Designing a nanobody against a Roadblock/LAMTOR2 domain

The surface this nanobody covers is formed by helices near the two ends of the target chain and a short tail, with a hydrophobic patch bordered by acidic and polar side chains. The target is a Roadblock/LAMTOR2 domain-containing protein from Gammaproteobacteria bacterium RIFOXYD12_FULL_61_37.

Target sequence: MPHTDAQQLLEVLSNALPAAEAILITNRYGVELAENISIGEHGLLPTLTAASRIFAGRLTEVTGRGQEEYISLYLNQGCYSVFEAGAKWIIGILSPTDEKQGDLPEIVSLAASTVGPAPSL

Starting nanobody: EVQLVESGGGLVQPGGSLRLSCAASGYTLSLYAMGWYRQAPGKGREFVAAISRRDRTLYADSVKGRFTISRDNSKNTVYLQMNSLRAEDTAVYYCAARDADDSDFYYWGQGTQVTVSS

Modelled complex:
Amino acid sequence: MPHTDAQQLLEVLSNALPAAEAILITNRYGVELAENISIGEHGLLPTLTAASRIFAGRLTEVTGRGQEEYISLYLNQGCYSVFEAGAKWIIGILSPTDEKQGDLPEIVSLAASTVGPAPSL
Amino acid sequence: EVQLVESGGGLVQPGGSLRLSCAASGYTLSLYAMGWYRQAPGKGREFVAAISRRDRTLYADSVKGRFTISRDNSKNTVYLQMNSLRAEDTAVYYCAARDADDSDFYYWGQGTQVTVSS
């Protein structure tokens, strides 16, 4: 049974990030495409994850920096990070703690580049 | 300019093993994320494995547990160890490099044939 691109991305990320407690993939509008969420009820998470990108976009406009973006929300018991990949997906990742989130953007970007049609040779 | 040359392909029986190598020249491999893709006859190229600049590894679900990507920066070489080979692993295997900027793998080798046949 072939997997969708979003399901393939979820599998690649889950394998690469075994400590992640939740991985969520939505389209640009916050519609859930794939998830590996063990925390039970997550009905608003896709919508709120996409909304966080709108909020962040407004902040970058006001600051005039225009840079790439991912968001990390540091919580008492973990960190929820939100990435945009390939102009196509919004990816949320819940980690148990953390600190050294420094290679997460590279891993997310690399994983996104691995799914879908490969470039022509 | 980066040039990538694959080697190590060949004919092998099901259940066997092969190790592919990808030698990079003209550049320092540690500055790139590296990957292996494969293309079976009549099919599109599909992702097999990748290794980030910080040595995090990514695998397609179909090869997880059987294939291992690694690299040796002192030899400027990336490896794909393929164990428990199956007929469906038959393909041309391509090495690829992706620089830190970006969205796609830009540099590609010419490919090495792997044939798994009884």

Numbering is sequential along each chain, with no antibody scheme. All structures and binding changes here are computed predictions, unconfirmed by measurement.

At the start, the nanobody's three binding loops, CDR1 to CDR3, converge on target L110. CDR2 also meets the acidic target residues D103 and E106, while the framework covers the tail from A118 to L121. Each trial alters the working design, the best so far, which is initially the starting nanobody.

What happens with A100P+S103E, both in CDR3?

Result: Predicted binding is about the same, and the pair is not kept. Neither alanine nor proline at 100 steadily contacts the target, and the new glutamate only grazes target G86 and S113.

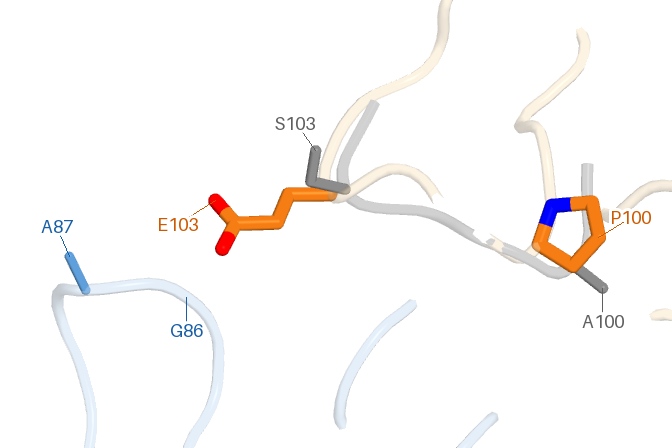
A100P+S103E is shown with old side chains in gray, new ones in orange and target G86 and A87 in blue. These views use one predicted model apiece and draw its polar contacts as dashes; only those that persist from model to model count as bonds in the text.

How does R98K, exchanging one positive CDR3 side chain for another, fare?

Result: Binding is predicted to hold level, so R98 stays. Arginine hydrogen-bonds to target S109 and rests against L110, whereas lysine lies against target S113. New contacts elsewhere, including a salt bridge from binder R54 to target E106, may compensate.

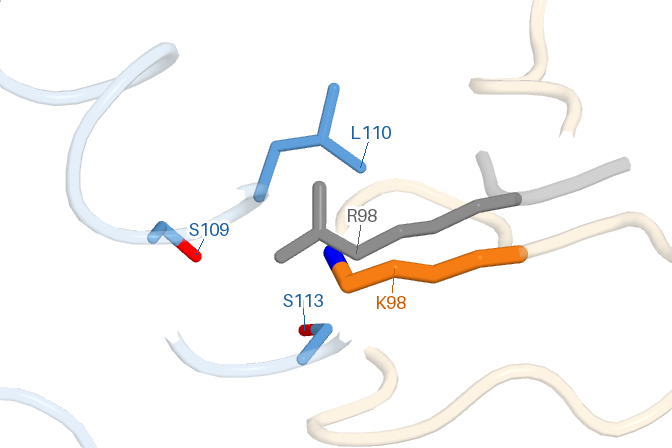
R98K is shown with target S109, L110 and S113.

What does S52Y+R54L do in CDR2?

Result: It is predicted to impair binding severely and is dropped. The original serine touches target E106 and the arginine target D103. The variant cannot be placed reliably, so its contacts offer no explanation.

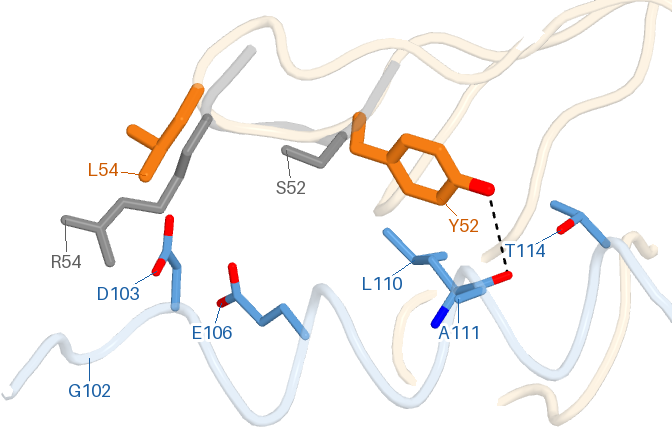
S52Y+R54L is shown with target D103, E106 and L110.

What about S52I by itself?

Result: This substitution is predicted to impair binding greatly and is discarded. No dependable bound arrangement emerges. A larger, nonpolar side chain may fit poorly where serine meets target E106.

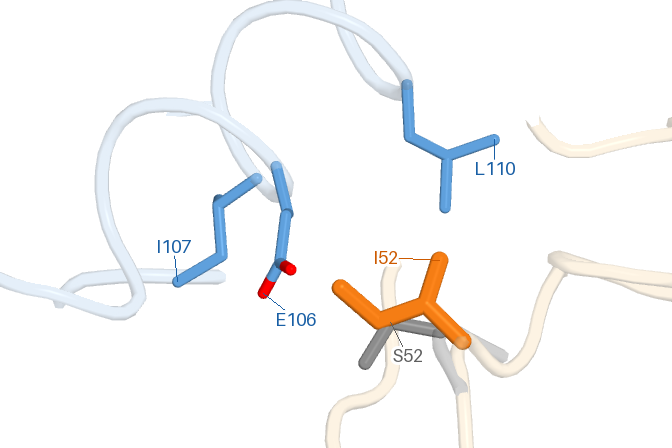
S52I appears beside target E106, I107 and L110.

Farther along CDR2, what follows from T57V+L58N?

Result: The pair is predicted to impair binding sharply and is set aside. T57 only brushes the target, but L58 lies across target V12, A16, L110 and A111. Polar asparagine plausibly suits that hydrophobic patch badly, though the variant's placement is uncertain and neither substitution is isolated.

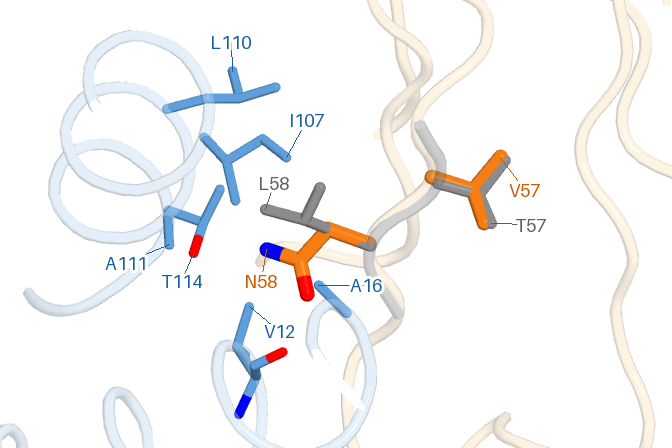
T57V+L58N is laid onto the earlier design's pose, near target V12, A16, L110 and A111.

Suppose arginines in CDR2 and CDR3 turn aromatic, as in R56F+R98W?

Result: Little change in binding is predicted, and both arginines remain. Phenylalanine gives up the salt bridge to target D103 but lies against D103, E106 and I107. Tryptophan hydrogen-bonds to target S113 where arginine bonded to S109, so gains and losses may balance.

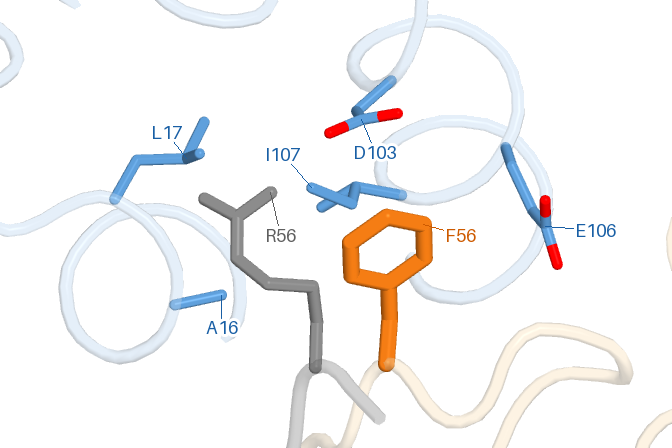
R56F is shown with target D103, E106 and I107.

How does CDR2 respond to S52T+L58V?

Result: The combination is predicted to impair binding and is not adopted. Threonine still touches target E106, but the shorter valine loses target V12 and A16, and binder K64 loses its hydrogen bond to target N15. Reduced hydrophobic coverage is a plausible cause.

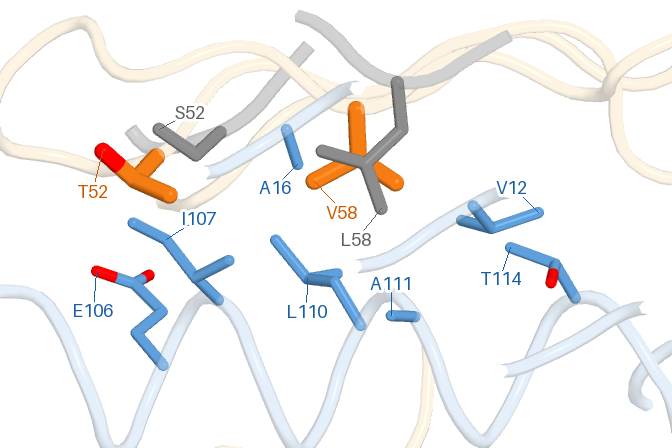
S52T+L58V appears with target V12, A16, E106 and L110.

What comes of A50V+R98Q, spanning CDR2 and CDR3?

Result: It is predicted to impair binding heavily and is rejected. Both original residues touch target L110, and the variant has no trustworthy placement. Since position 98 accommodates lysine, crowding by valine is a reasonable but unproven suspicion.

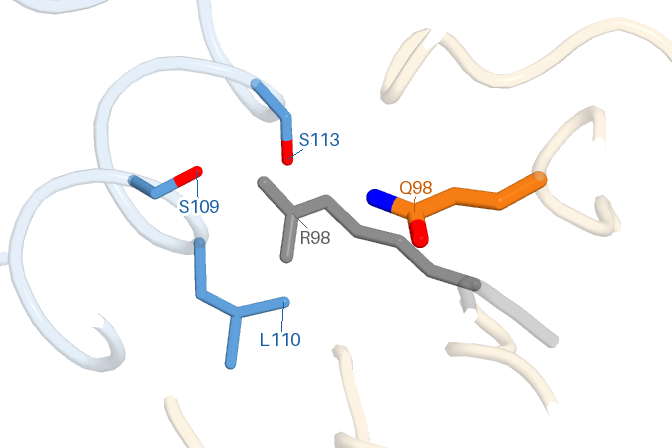
R98Q is shown with target S109, L110 and S113.

What does S52Y do when R54 is left in place?

Result: Tyrosine alone is predicted to impair binding severely, so serine stays. Again no reliable complex emerges, perhaps because the ring cannot fit beside target E106. This substitution could account for the earlier S52Y+R54L outcome by itself.

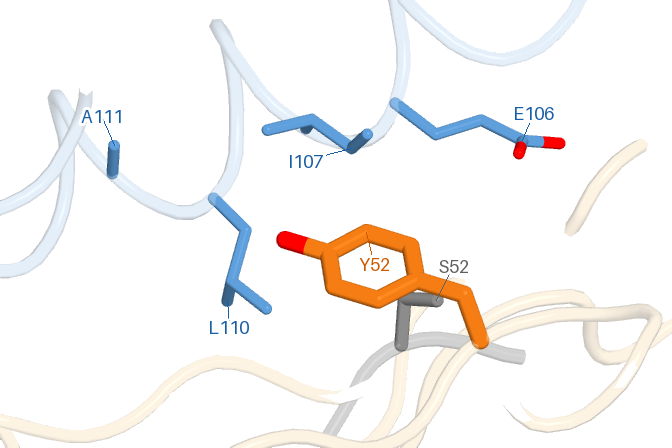
S52Y appears with target E106, I107 and L110.

What if CDR2 receives R56S?

Result: Predicted binding barely moves, and the working design stands. Serine keeps contact with target I107 while losing the salt bridge to target D103, suggesting that this bridge is dispensable.

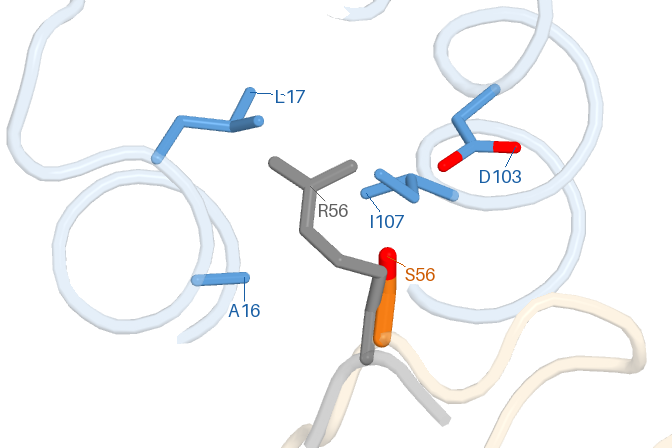
R56S is shown near target D103 and I107.

And R56F on its own?

Result: It is predicted to impair binding and is left behind. The ring touches target D103 and I107 without the salt bridge, but serine also lacks that bridge. The cost may instead lie in disturbed neighbors, as binder A33, R53 and R54 lose packing against target L110, E106 and D103, respectively.

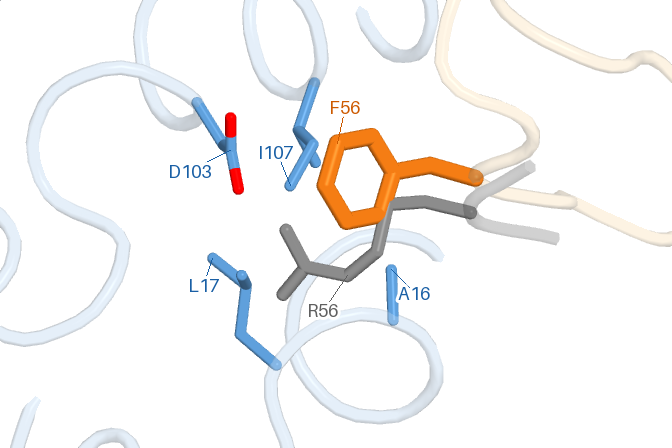
R56F appears with target A16, D103 and I107.

Where does A33F+S52L, in CDR1 and CDR2, lead?

Result: Together these are predicted to impair binding greatly, and neither is kept. Small residues facing target L110 and E106 both become bulky. Crowding is plausible, but there is no credible bound model to show it.

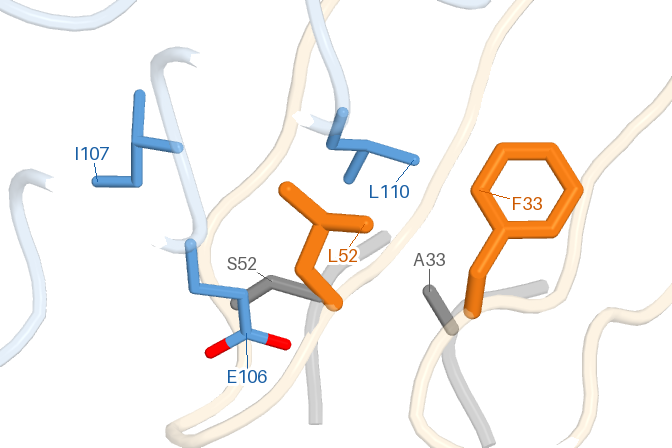
A33F+S52L is laid onto the earlier design's pose, beside target E106, I107 and L110.

What is the effect of I51V in CDR2?

Result: Binding is predicted to be essentially unchanged, so I51 remains. Either side chain only skims target L110, and a new hydrogen bond from binder R56 to the backbone of target A16 brings no evident benefit.

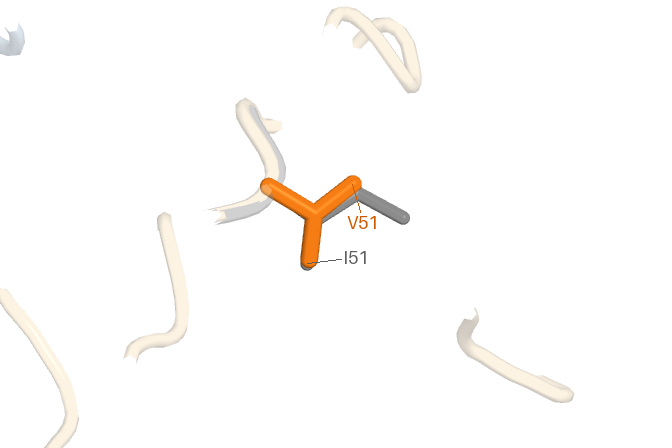
I51V is shown with no target residue near enough to draw.

How does R56I+S103E, in CDR2 and CDR3, turn out?

Result: The pair is predicted to improve binding and enters the working design. Isoleucine loses the salt bridge but lies against target D103, E106 and I107, while glutamate now rests on target G86. Binder S52 and Y37 gain hydrogen bonds to target E106 and the T114 backbone, though some packing elsewhere is lost. S103E made little difference alongside A100P, which hints at a role for isoleucine, but neither is tested alone.

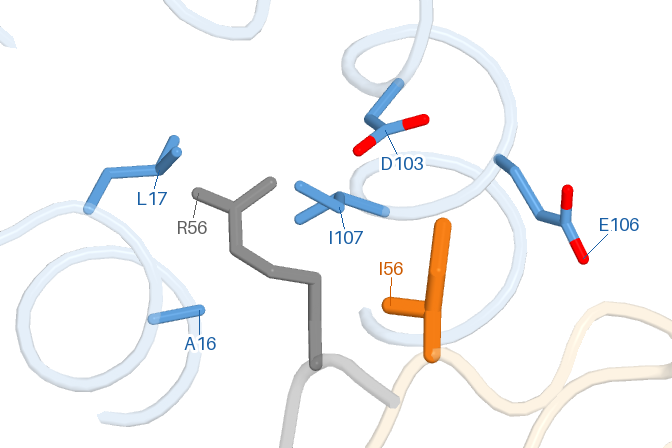
R56I is shown with target D103, E106 and I107.

On this background, what does S52K do?

Result: Lysine is predicted to impair binding sharply and is discarded. It replaces a serine hydrogen-bonded to target E106, and the variant cannot be positioned with confidence. Its length may outweigh any attraction between opposite charges.

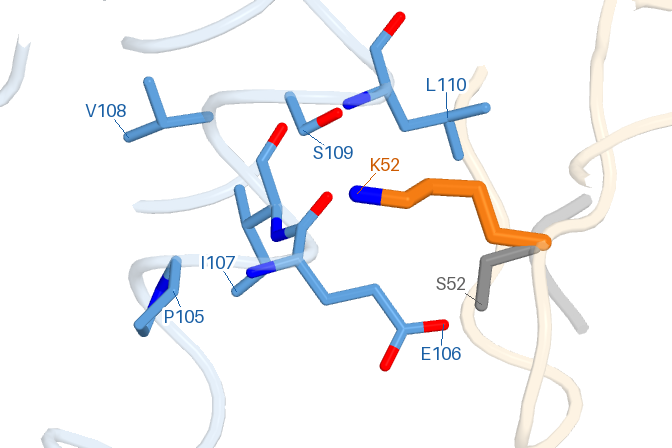
S52K is laid onto the earlier design's pose, near target E106, I107 and L110.

How about S52R?

Result: This too is predicted to impair binding greatly and is dropped. Arginine touches target E106 without serine's hydrogen bond. Binder R54 loses its salt bridge to target E106 and binder I56 loses target I107, consistent with a long side chain displacing its neighbors.

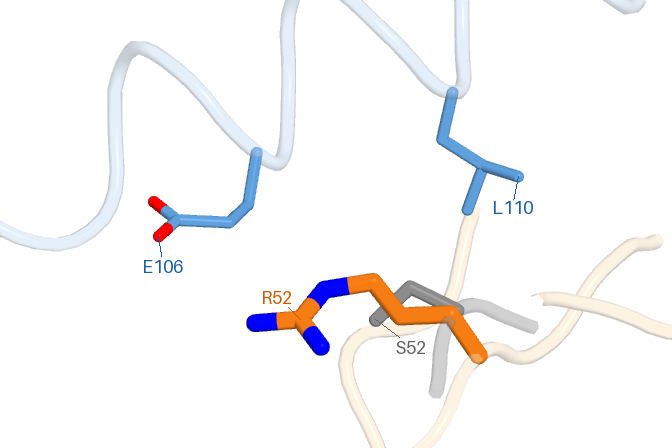
S52R appears beside target E106 and L110.

What happens when D99R reverses a charge in CDR3?

Result: No appreciable change in binding is predicted, and D99 stays. Neither side chain makes lasting contact with the target, which probably explains the indifference.

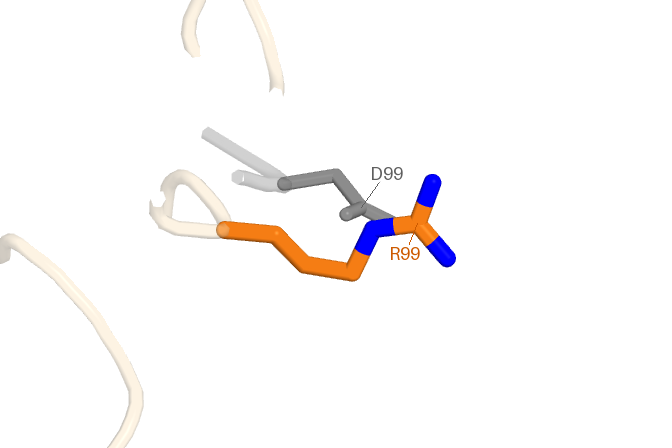
D99R is shown with no target residue close enough to include.

What does S52T do by itself in CDR2?

Result: It is predicted to improve binding and is carried forward. Threonine touches target E106 without serine's hydrogen bond, and the nanobody shifts. Binder A33 regains target L110, and binder R53 gains packing and a backbone hydrogen bond with target E106, while R54 loses its hold there. One added methyl group may be enough to reseat the loop without crowding it. This points toward L58V in the earlier pairing, although the background differs.

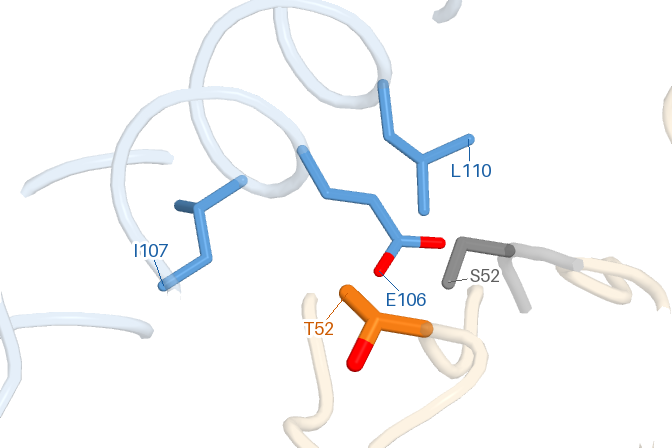
S52T is shown with target E106, I107 and L110.

The best design overall carries S52T+R56I+S103E. Together these are predicted to improve binding greatly over the start, with moderate confidence in the modelled interface.

Final nanobody: EVQLVESGGGLVQPGGSLRLSCAASGYTLSLYAMGWYRQAPGKGREFVAAITRRDITLYADSVKGRFTISRDNSKNTVYLQMNSLRAEDTAVYYCAARDADDEDFYYWGQGTQVTVSS

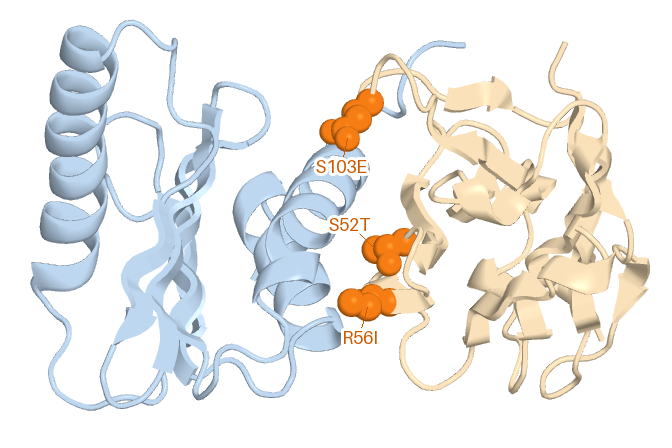
The whole final complex shows the target in pale blue, the binder in pale orange and side chains that differ from the start as orange spheres.

What, then, does this target want from a binder? The predictions favor a hydrophobic side chain with leucine's reach at binder 58, spanning target V12, A16, L110 and A111, with alanines retained at 33 and 50 against target L110, although all three are varied only in pairs. At the acidic edge, they favor a small hydroxyl-bearing residue at 52, with threonine best in the final setting, while binder R53 and R54 form salt bridges to target E106 and D103.

Isoleucine at 56, against target I107, is favored together with glutamate at binder 103, which ends up hydrogen-bonded to target S109. Framework Y37, R45 and W108 cover the target's tail but remain untested, and positions 51 and 98 to 100 tolerate some change. The predictions argue against phenylalanine alone at 56, tentatively against a shorter or polar residue at 58, and most firmly against anything larger than threonine at 52, even when its charge complements the target.